Editing an antibody Fv against an ABM domain-containing protein

The target was an ABM domain-containing protein from Bdelloidea.

Target sequence (possibly one domain of the protein): MSSSTVVVVAHVYCRADQMENILSVLRTLTAATRTEPGCIKYDLHQDLSDEKHLTFIEEWENEEALKLHFRTEHFKHGNEQIQAASAKPVEIFKYKKLL

Starting heavy and light chains, each numbered sequentially: VH: QVQLPESGPRLVKPSETLSLTCSVSGESINSDNYLWTWIRQHPGKGLEWIGNIDSSGSTNYSPSLKTRLTISIDTSKNQFYLRLNSATAADTAVYYCARVYSDDIGRGNYYHIDNVWGQGTTVTVSS VL: DIVMTQSPLSLPVTPGEPASISCRSSQSVKNEFGNTTLDWYLQKPGQSPQLLIYLVKFRASGVPDRFSGSGSGTYFTLKISRVEAEDVGVYYCMQSVHKTFTFGQGTKVEIK

Every structure described here was computed, and every statement about binding is a prediction drawn from those structures, not a measurement.

The first step applied light p.Glu32Asp + p.Gly34Met + p.Asn35Ser + p.Tyr54Trp to the starting design, which served as the reference, and was predicted to impair binding. In CDR-L1, light Glu32 had formed a salt bridge with target Arg71, whereas the shorter aspartate only grazed target Lys76. Light Met34 packed against target Lys76 and Glu80, which glycine had merely brushed, and light Ser35 kept a hydrogen bond to target Asn79 while adding one to Gln83. Framework light Trp54 lay on target Pro89 as tyrosine had. Elsewhere, light Phe58 gained packing on target Ser86, and light Lys30 lost its packing on Glu80. The broken salt bridge may have outweighed the gains, although the edits were not tested separately.

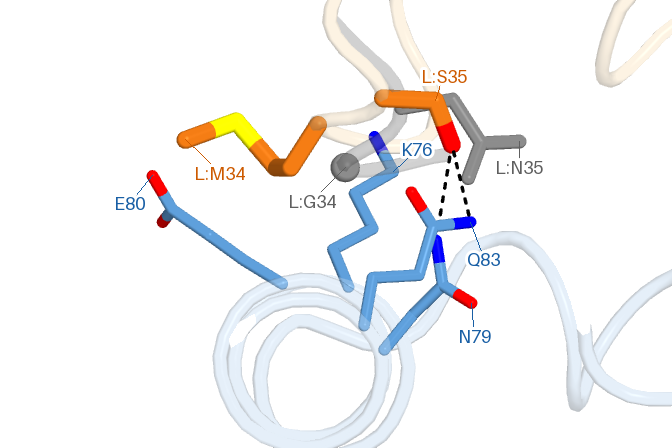
Light p.Asn35Ser + p.Gly34Met with target Lys76, Asn79, Glu80 and Gln83, showing old side chains in gray, new ones in orange and target residues in blue. In every panel, a dashed line is a polar contact in that particular model; the text follows the consensus of the predictions, so the two can differ.

The next step, heavy p.Arg107Glu + light p.Gly34Thr, had a strongly negative predicted effect. The variant could not be placed reliably on the target, so only the old contacts offered clues. Heavy Arg107, in CDR-H3, had rested against target Phe70 and Ile92. Glutamate has less hydrocarbon to offer such a nonpolar surface, and threonine introduced a branched side chain where light Gly34 approached a target helix. Either edit could have been responsible.

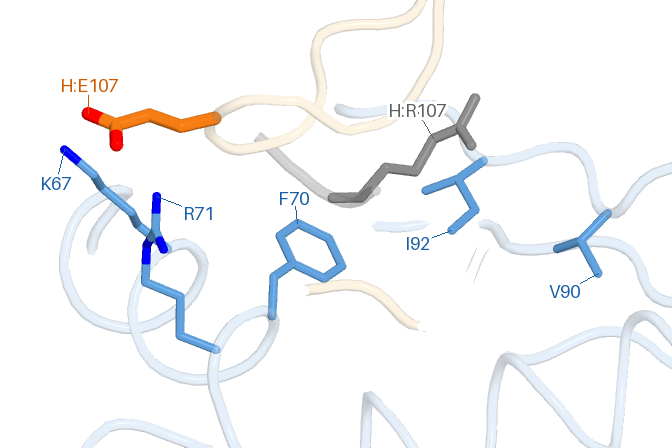
Heavy p.Arg107Glu, laid onto the reference pose, with target Lys67, Phe70, Arg71, Val90 and Ile92.

Light p.Gly34Leu alone was predicted to impair binding severely. Light Gly34 had sat at the edge of contact with target Lys76, Asn79 and Glu80, and with leucine there the complex had no dependable pose. A residue with few contacts can still matter, since glycine permits close approaches and backbone turns that other residues resist.

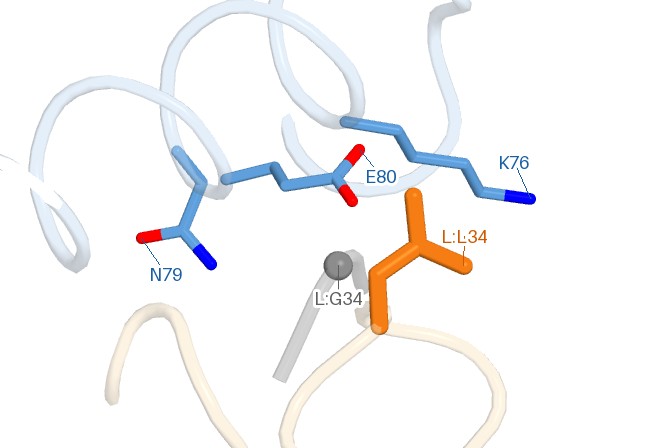
Light p.Gly34Leu with target Lys76, Asn79 and Glu80.

For light p.Asn35Tyr, the predicted effect was also large and negative. Light Asn35 had hydrogen-bonded to target Asn79, but the tyrosine variant yielded no trustworthy arrangement. A long, rigid aromatic side chain may have been too much for the space between CDR-L1 and the helix.

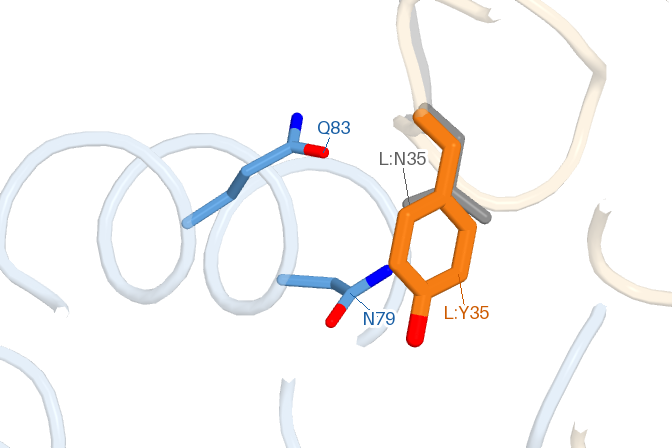
Light p.Asn35Tyr with target Asn79 and Gln83.

Heavy p.Ile105Gln + light p.Asn31Trp was predicted to impair binding greatly. Heavy Ile105 had packed against Lys94 on a target strand, and light Asn31 had scarcely reached target Lys76. The position of the edited antibody was too uncertain to assign new contacts. Loss of a nonpolar side chain in CDR-H3 and added bulk in CDR-L1 were both plausible causes.

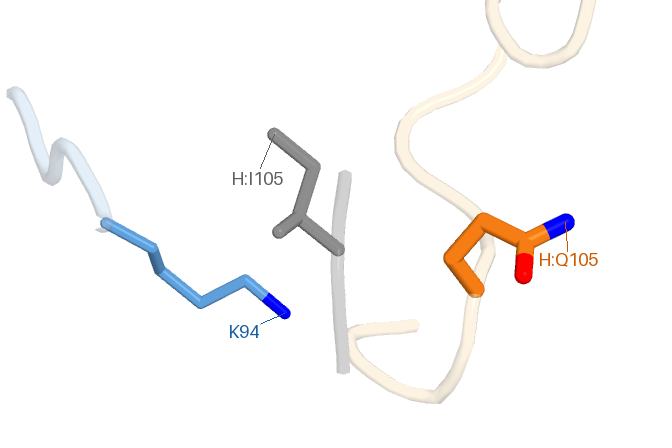
Heavy p.Ile105Gln, laid onto the reference pose, with target Lys94.

The step to light p.Asn35Asp had a negative predicted effect. Aspartate preserved a hydrogen bond to target Asn79, but light Lys30 no longer packed on target Glu80. Because asparagine and aspartate are nearly identical in shape, the added charge was the likelier cause, perhaps being unwelcome near the acidic Glu80.

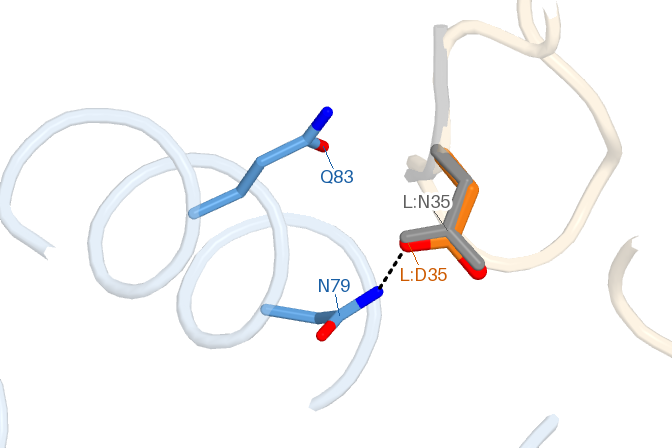
Light p.Asn35Asp with target Asn79 and Gln83.

Light p.Gly34Ser was predicted to impair binding sharply. In place of the glycine's glancing contact with target Lys76, Asn79 and Glu80, no convincing complex emerged. That so small a side chain fared like leucine suggested a backbone preference for glycine more than simple crowding. The preference was evidently not absolute, since the methionine variant had retained a pose in the company of other edits.

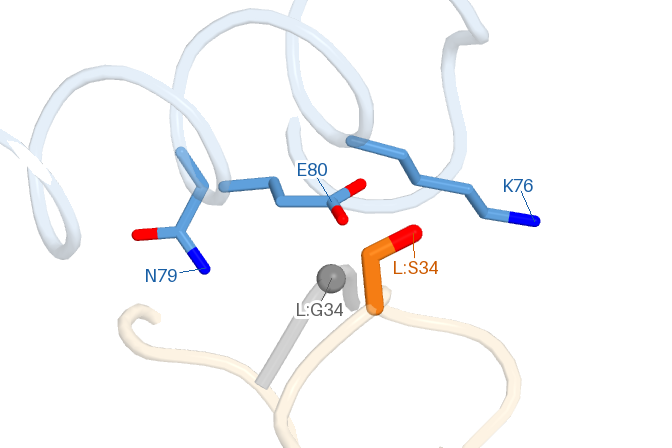
Light p.Gly34Ser with target Lys76, Asn79 and Glu80.

Heavy p.Arg107Tyr + light p.Asn35Leu was predicted to improve binding, and this variant became the reference. Where arginine had lain on target Phe70 and Ile92, heavy Tyr107 packed against Ala10, Phe75, Asn79, Val90 and Ile92 and made a backbone hydrogen bond with Asn79. An aromatic ring is well suited to such a largely nonpolar patch. Light Leu35 exchanged the hydrogen bond to target Asn79 for packing on Asn79 and Gln83. Around it, light Thr36 and Leu55 gained backbone hydrogen bonds with target Gln83, and light Lys57 gained packing on Ala84. The light chain thus appeared to settle closer to the helix, though neither edit could be credited alone.

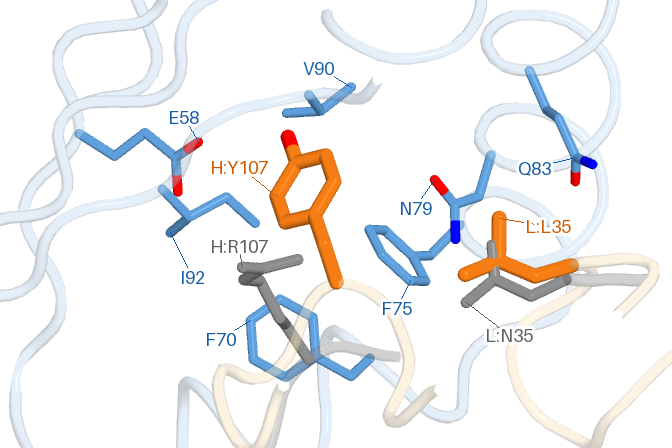
Heavy p.Arg107Tyr + light p.Asn35Leu with target Phe70, Phe75, Asn79, Gln83, Val90 and Ile92.

Against this reference, heavy p.Tyr107Ser + light p.Thr36Leu + p.Leu55Asn + p.Phe58Trp had a strongly negative predicted effect. Heavy Ser107 retained only the contact with target Ile92, and light Leu36 and Asn55 both lost their hold on target Gln83. In CDR-L2, light Trp58 covered target Ser86 through Pro89 as phenylalanine had, but no longer reached Gln83. Light Lys30 lost packing on target Glu80, light Leu35 lost packing on Asn79, and light Lys57 lost its hydrogen bond to the Ala84 backbone. Much of what the previous step had gained was undone.

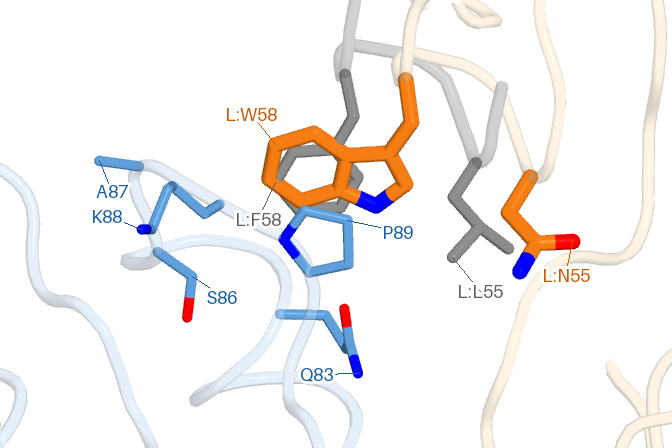
Light p.Phe58Trp + p.Leu55Asn with target Gln83, Ser86, Ala87, Lys88 and Pro89.

A large negative effect was predicted for heavy p.Tyr107Leu + p.Tyr110His + light p.Leu35Thr + p.Phe58Leu. No reliable pose was found. The edits removed the heavy Tyr107 ring from the nonpolar patch, the light Phe58 ring from the target's Ser86 to Pro89 loop, and light Leu35 from target Asn79 and Gln83. Heavy Tyr110 had only skimmed target Pro89. Shrinking several packing side chains together probably left too little complementary surface.

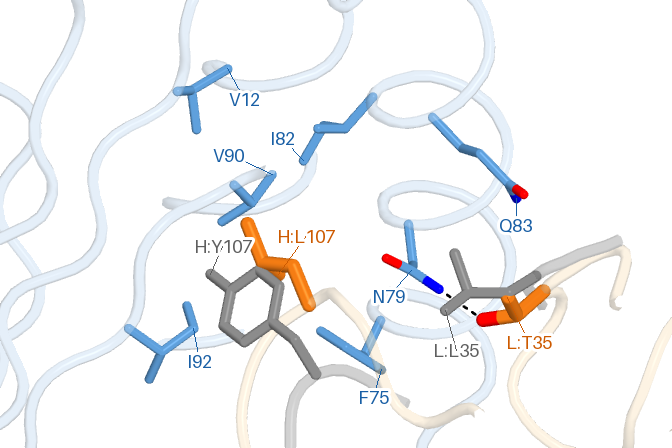
Heavy p.Tyr107Leu + light p.Leu35Thr with target Phe75, Asn79, Gln83, Val90 and Ile92.

The predicted effect of heavy p.Asn30Ser + p.Gly108Met + p.Tyr111Arg + p.His112Phe was positive, and all these edits passed into the reference. Position 30 lay in CDR-H1 and the others in CDR-H3, and none touched the target consistently before or after. Heavy Ile105, however, gained packing on target Phe70. The edits may have reshaped CDR-H3 so that it presented this isoleucine better, but their individual parts were unresolved.

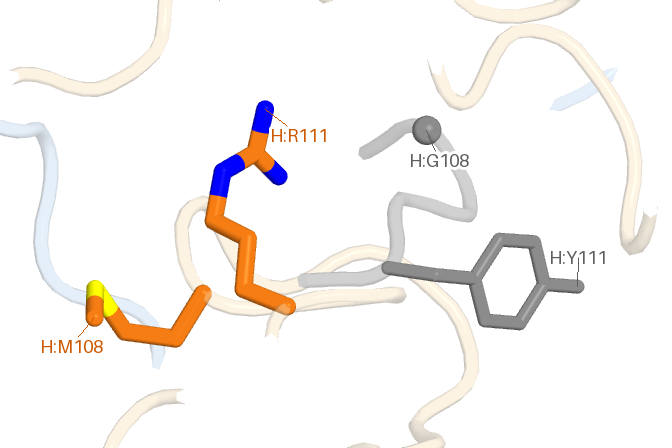
Heavy p.Gly108Met + p.Tyr111Arg, with the earlier binder laid onto the new pose and no target residue near enough to draw.

Light p.Val97Ala was predicted to improve binding and was carried forward. Neither valine nor alanine at this CDR-L3 position made lasting contact with the target, so the contacts did not explain the result.

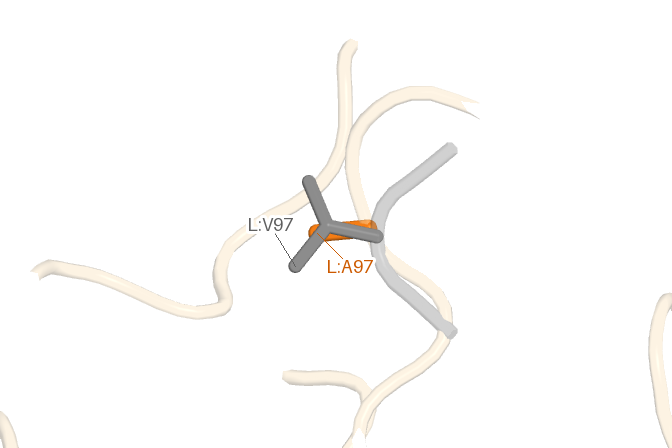
Light p.Val97Ala, with no target residue near enough to draw.

With light p.Thr36Ser, the predicted effect was strongly negative. The backbone hydrogen bond with target Gln83 survived, yet light Glu32 lost its salt bridge to target Arg71, and light Phe33 lost its packing on the same arginine. Removing a methyl group had therefore disturbed contacts farther along CDR-L1, suggesting that threonine helped to hold the loop in shape.

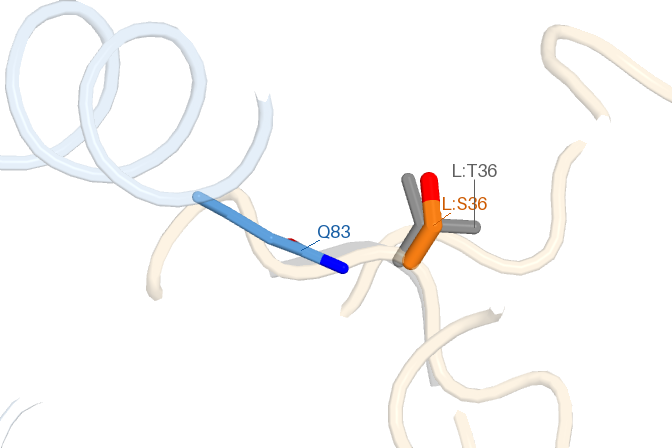
Light p.Thr36Ser with target Gln83.

Light p.Thr36Val + p.Leu55Pro was predicted to impair binding heavily. Light Val36 kept the backbone hydrogen bond with target Gln83, but light Pro55 lost the one leucine had made and stayed only marginally in touch. New packing of heavy Tyr107 on target Gln83 did not compensate. Proline restricts the backbone and lacks an amide hydrogen, while valine lacks threonine's hydroxyl, so either could have unsettled these loops.

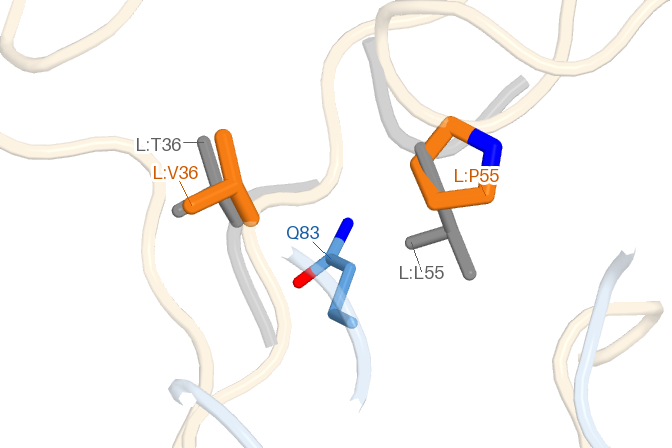
Light p.Thr36Val + p.Leu55Pro with target Gln83.

Heavy p.Tyr107Phe + light p.Tyr54Ile had a negative predicted effect. In the reference, heavy Tyr107 by then rested on target Pro89 and Val90, and phenylalanine kept those contacts while adding Gln83. Light Ile54 still packed on target Pro89, but heavy Ile105 lost its contact with target Phe75. That loss may have mattered, although it could not be traced to either edit.

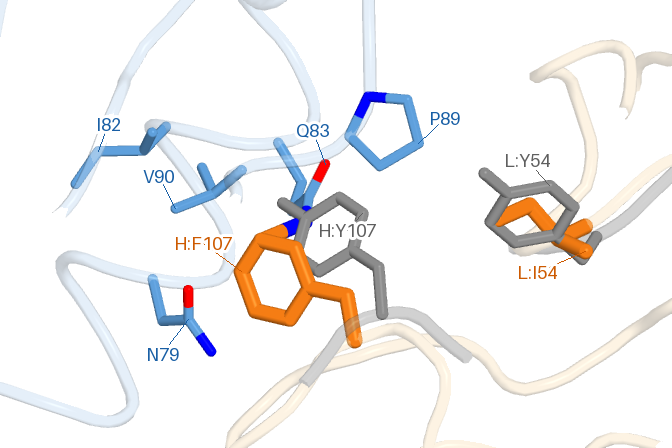
Heavy p.Tyr107Phe + light p.Tyr54Ile with target Asn79, Ile82, Gln83, Pro89 and Val90.

The best design overall carried heavy p.Asn30Ser + p.Arg107Tyr + p.Gly108Met + p.Tyr111Arg + p.His112Phe and light p.Asn35Leu + p.Val97Ala. It was predicted to bind far better than the starting design, and its interface was modelled with confidence.

Final heavy and light chains: VH: QVQLPESGPRLVKPSETLSLTCSVSGESISSDNYLWTWIRQHPGKGLEWIGNIDSSGSTNYSPSLKTRLTISIDTSKNQFYLRLNSATAADTAVYYCARVYSDDIGYMNYRFIDNVWGQGTTVTVSS VL: DIVMTQSPLSLPVTPGEPASISCRSSQSVKNEFGLTTLDWYLQKPGQSPQLLIYLVKFRASGVPDRFSGSGSGTYFTLKISRVEAEDVGVYYCMQSAHKTFTFGQGTKVEIK

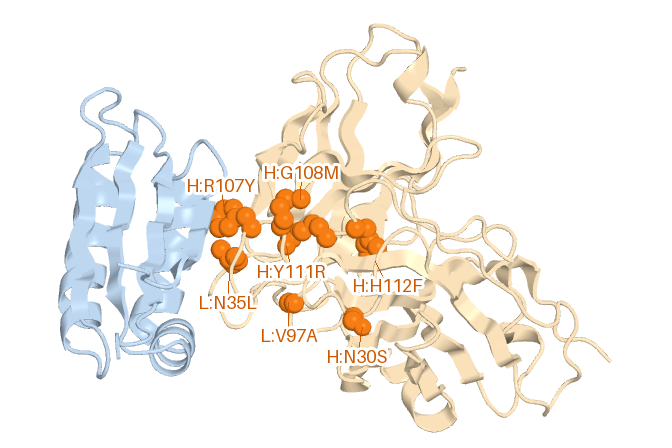
The final complex, with the target in pale blue, the binder in pale orange and side chains that differ from the start as orange spheres.

Taken together, the predictions favored nonpolar cover for the target's hydrophobic surface: heavy Ile105 on Phe70, Phe75 and Ile92, and heavy Tyr107 on Pro89 and Val90. Aromatic rings also suited light positions 33, 54 and 58, with Phe33 on target Phe70 and Arg71, Tyr54 on Pro89, and Phe58 on Ser86, Lys88 and Pro89. At light 35, the favored designs placed a medium-sized aliphatic side chain against target Asn79 and Gln83. Backbone hydrogen bonds tied light Phe33 to target Asn79 and light Thr36 and Leu55 to Gln83, while light Lys57 bonded to the backbone of target Gln83, Ala84 and Ser86. Salt bridges paired light Lys30 with target Glu80, light Glu32 with Arg71, and heavy Asp104 with Lys94, although like charges remained between heavy Asp104 and target Glu63 and between light Lys57 and target Arg15.

The predictions argued most directly against replacing light Gly34, trimming light Thr36 to serine, or putting tyrosine or aspartate at light 35. With less certainty, because the edits came in combination, they disfavored a shorter acid at light 32, a polar residue at heavy 105, a nonaromatic replacement for heavy Tyr107 and proline at light 55. They also favored some edits with no target contact, so the residues that support the loops deserved attention alongside those that touched the target.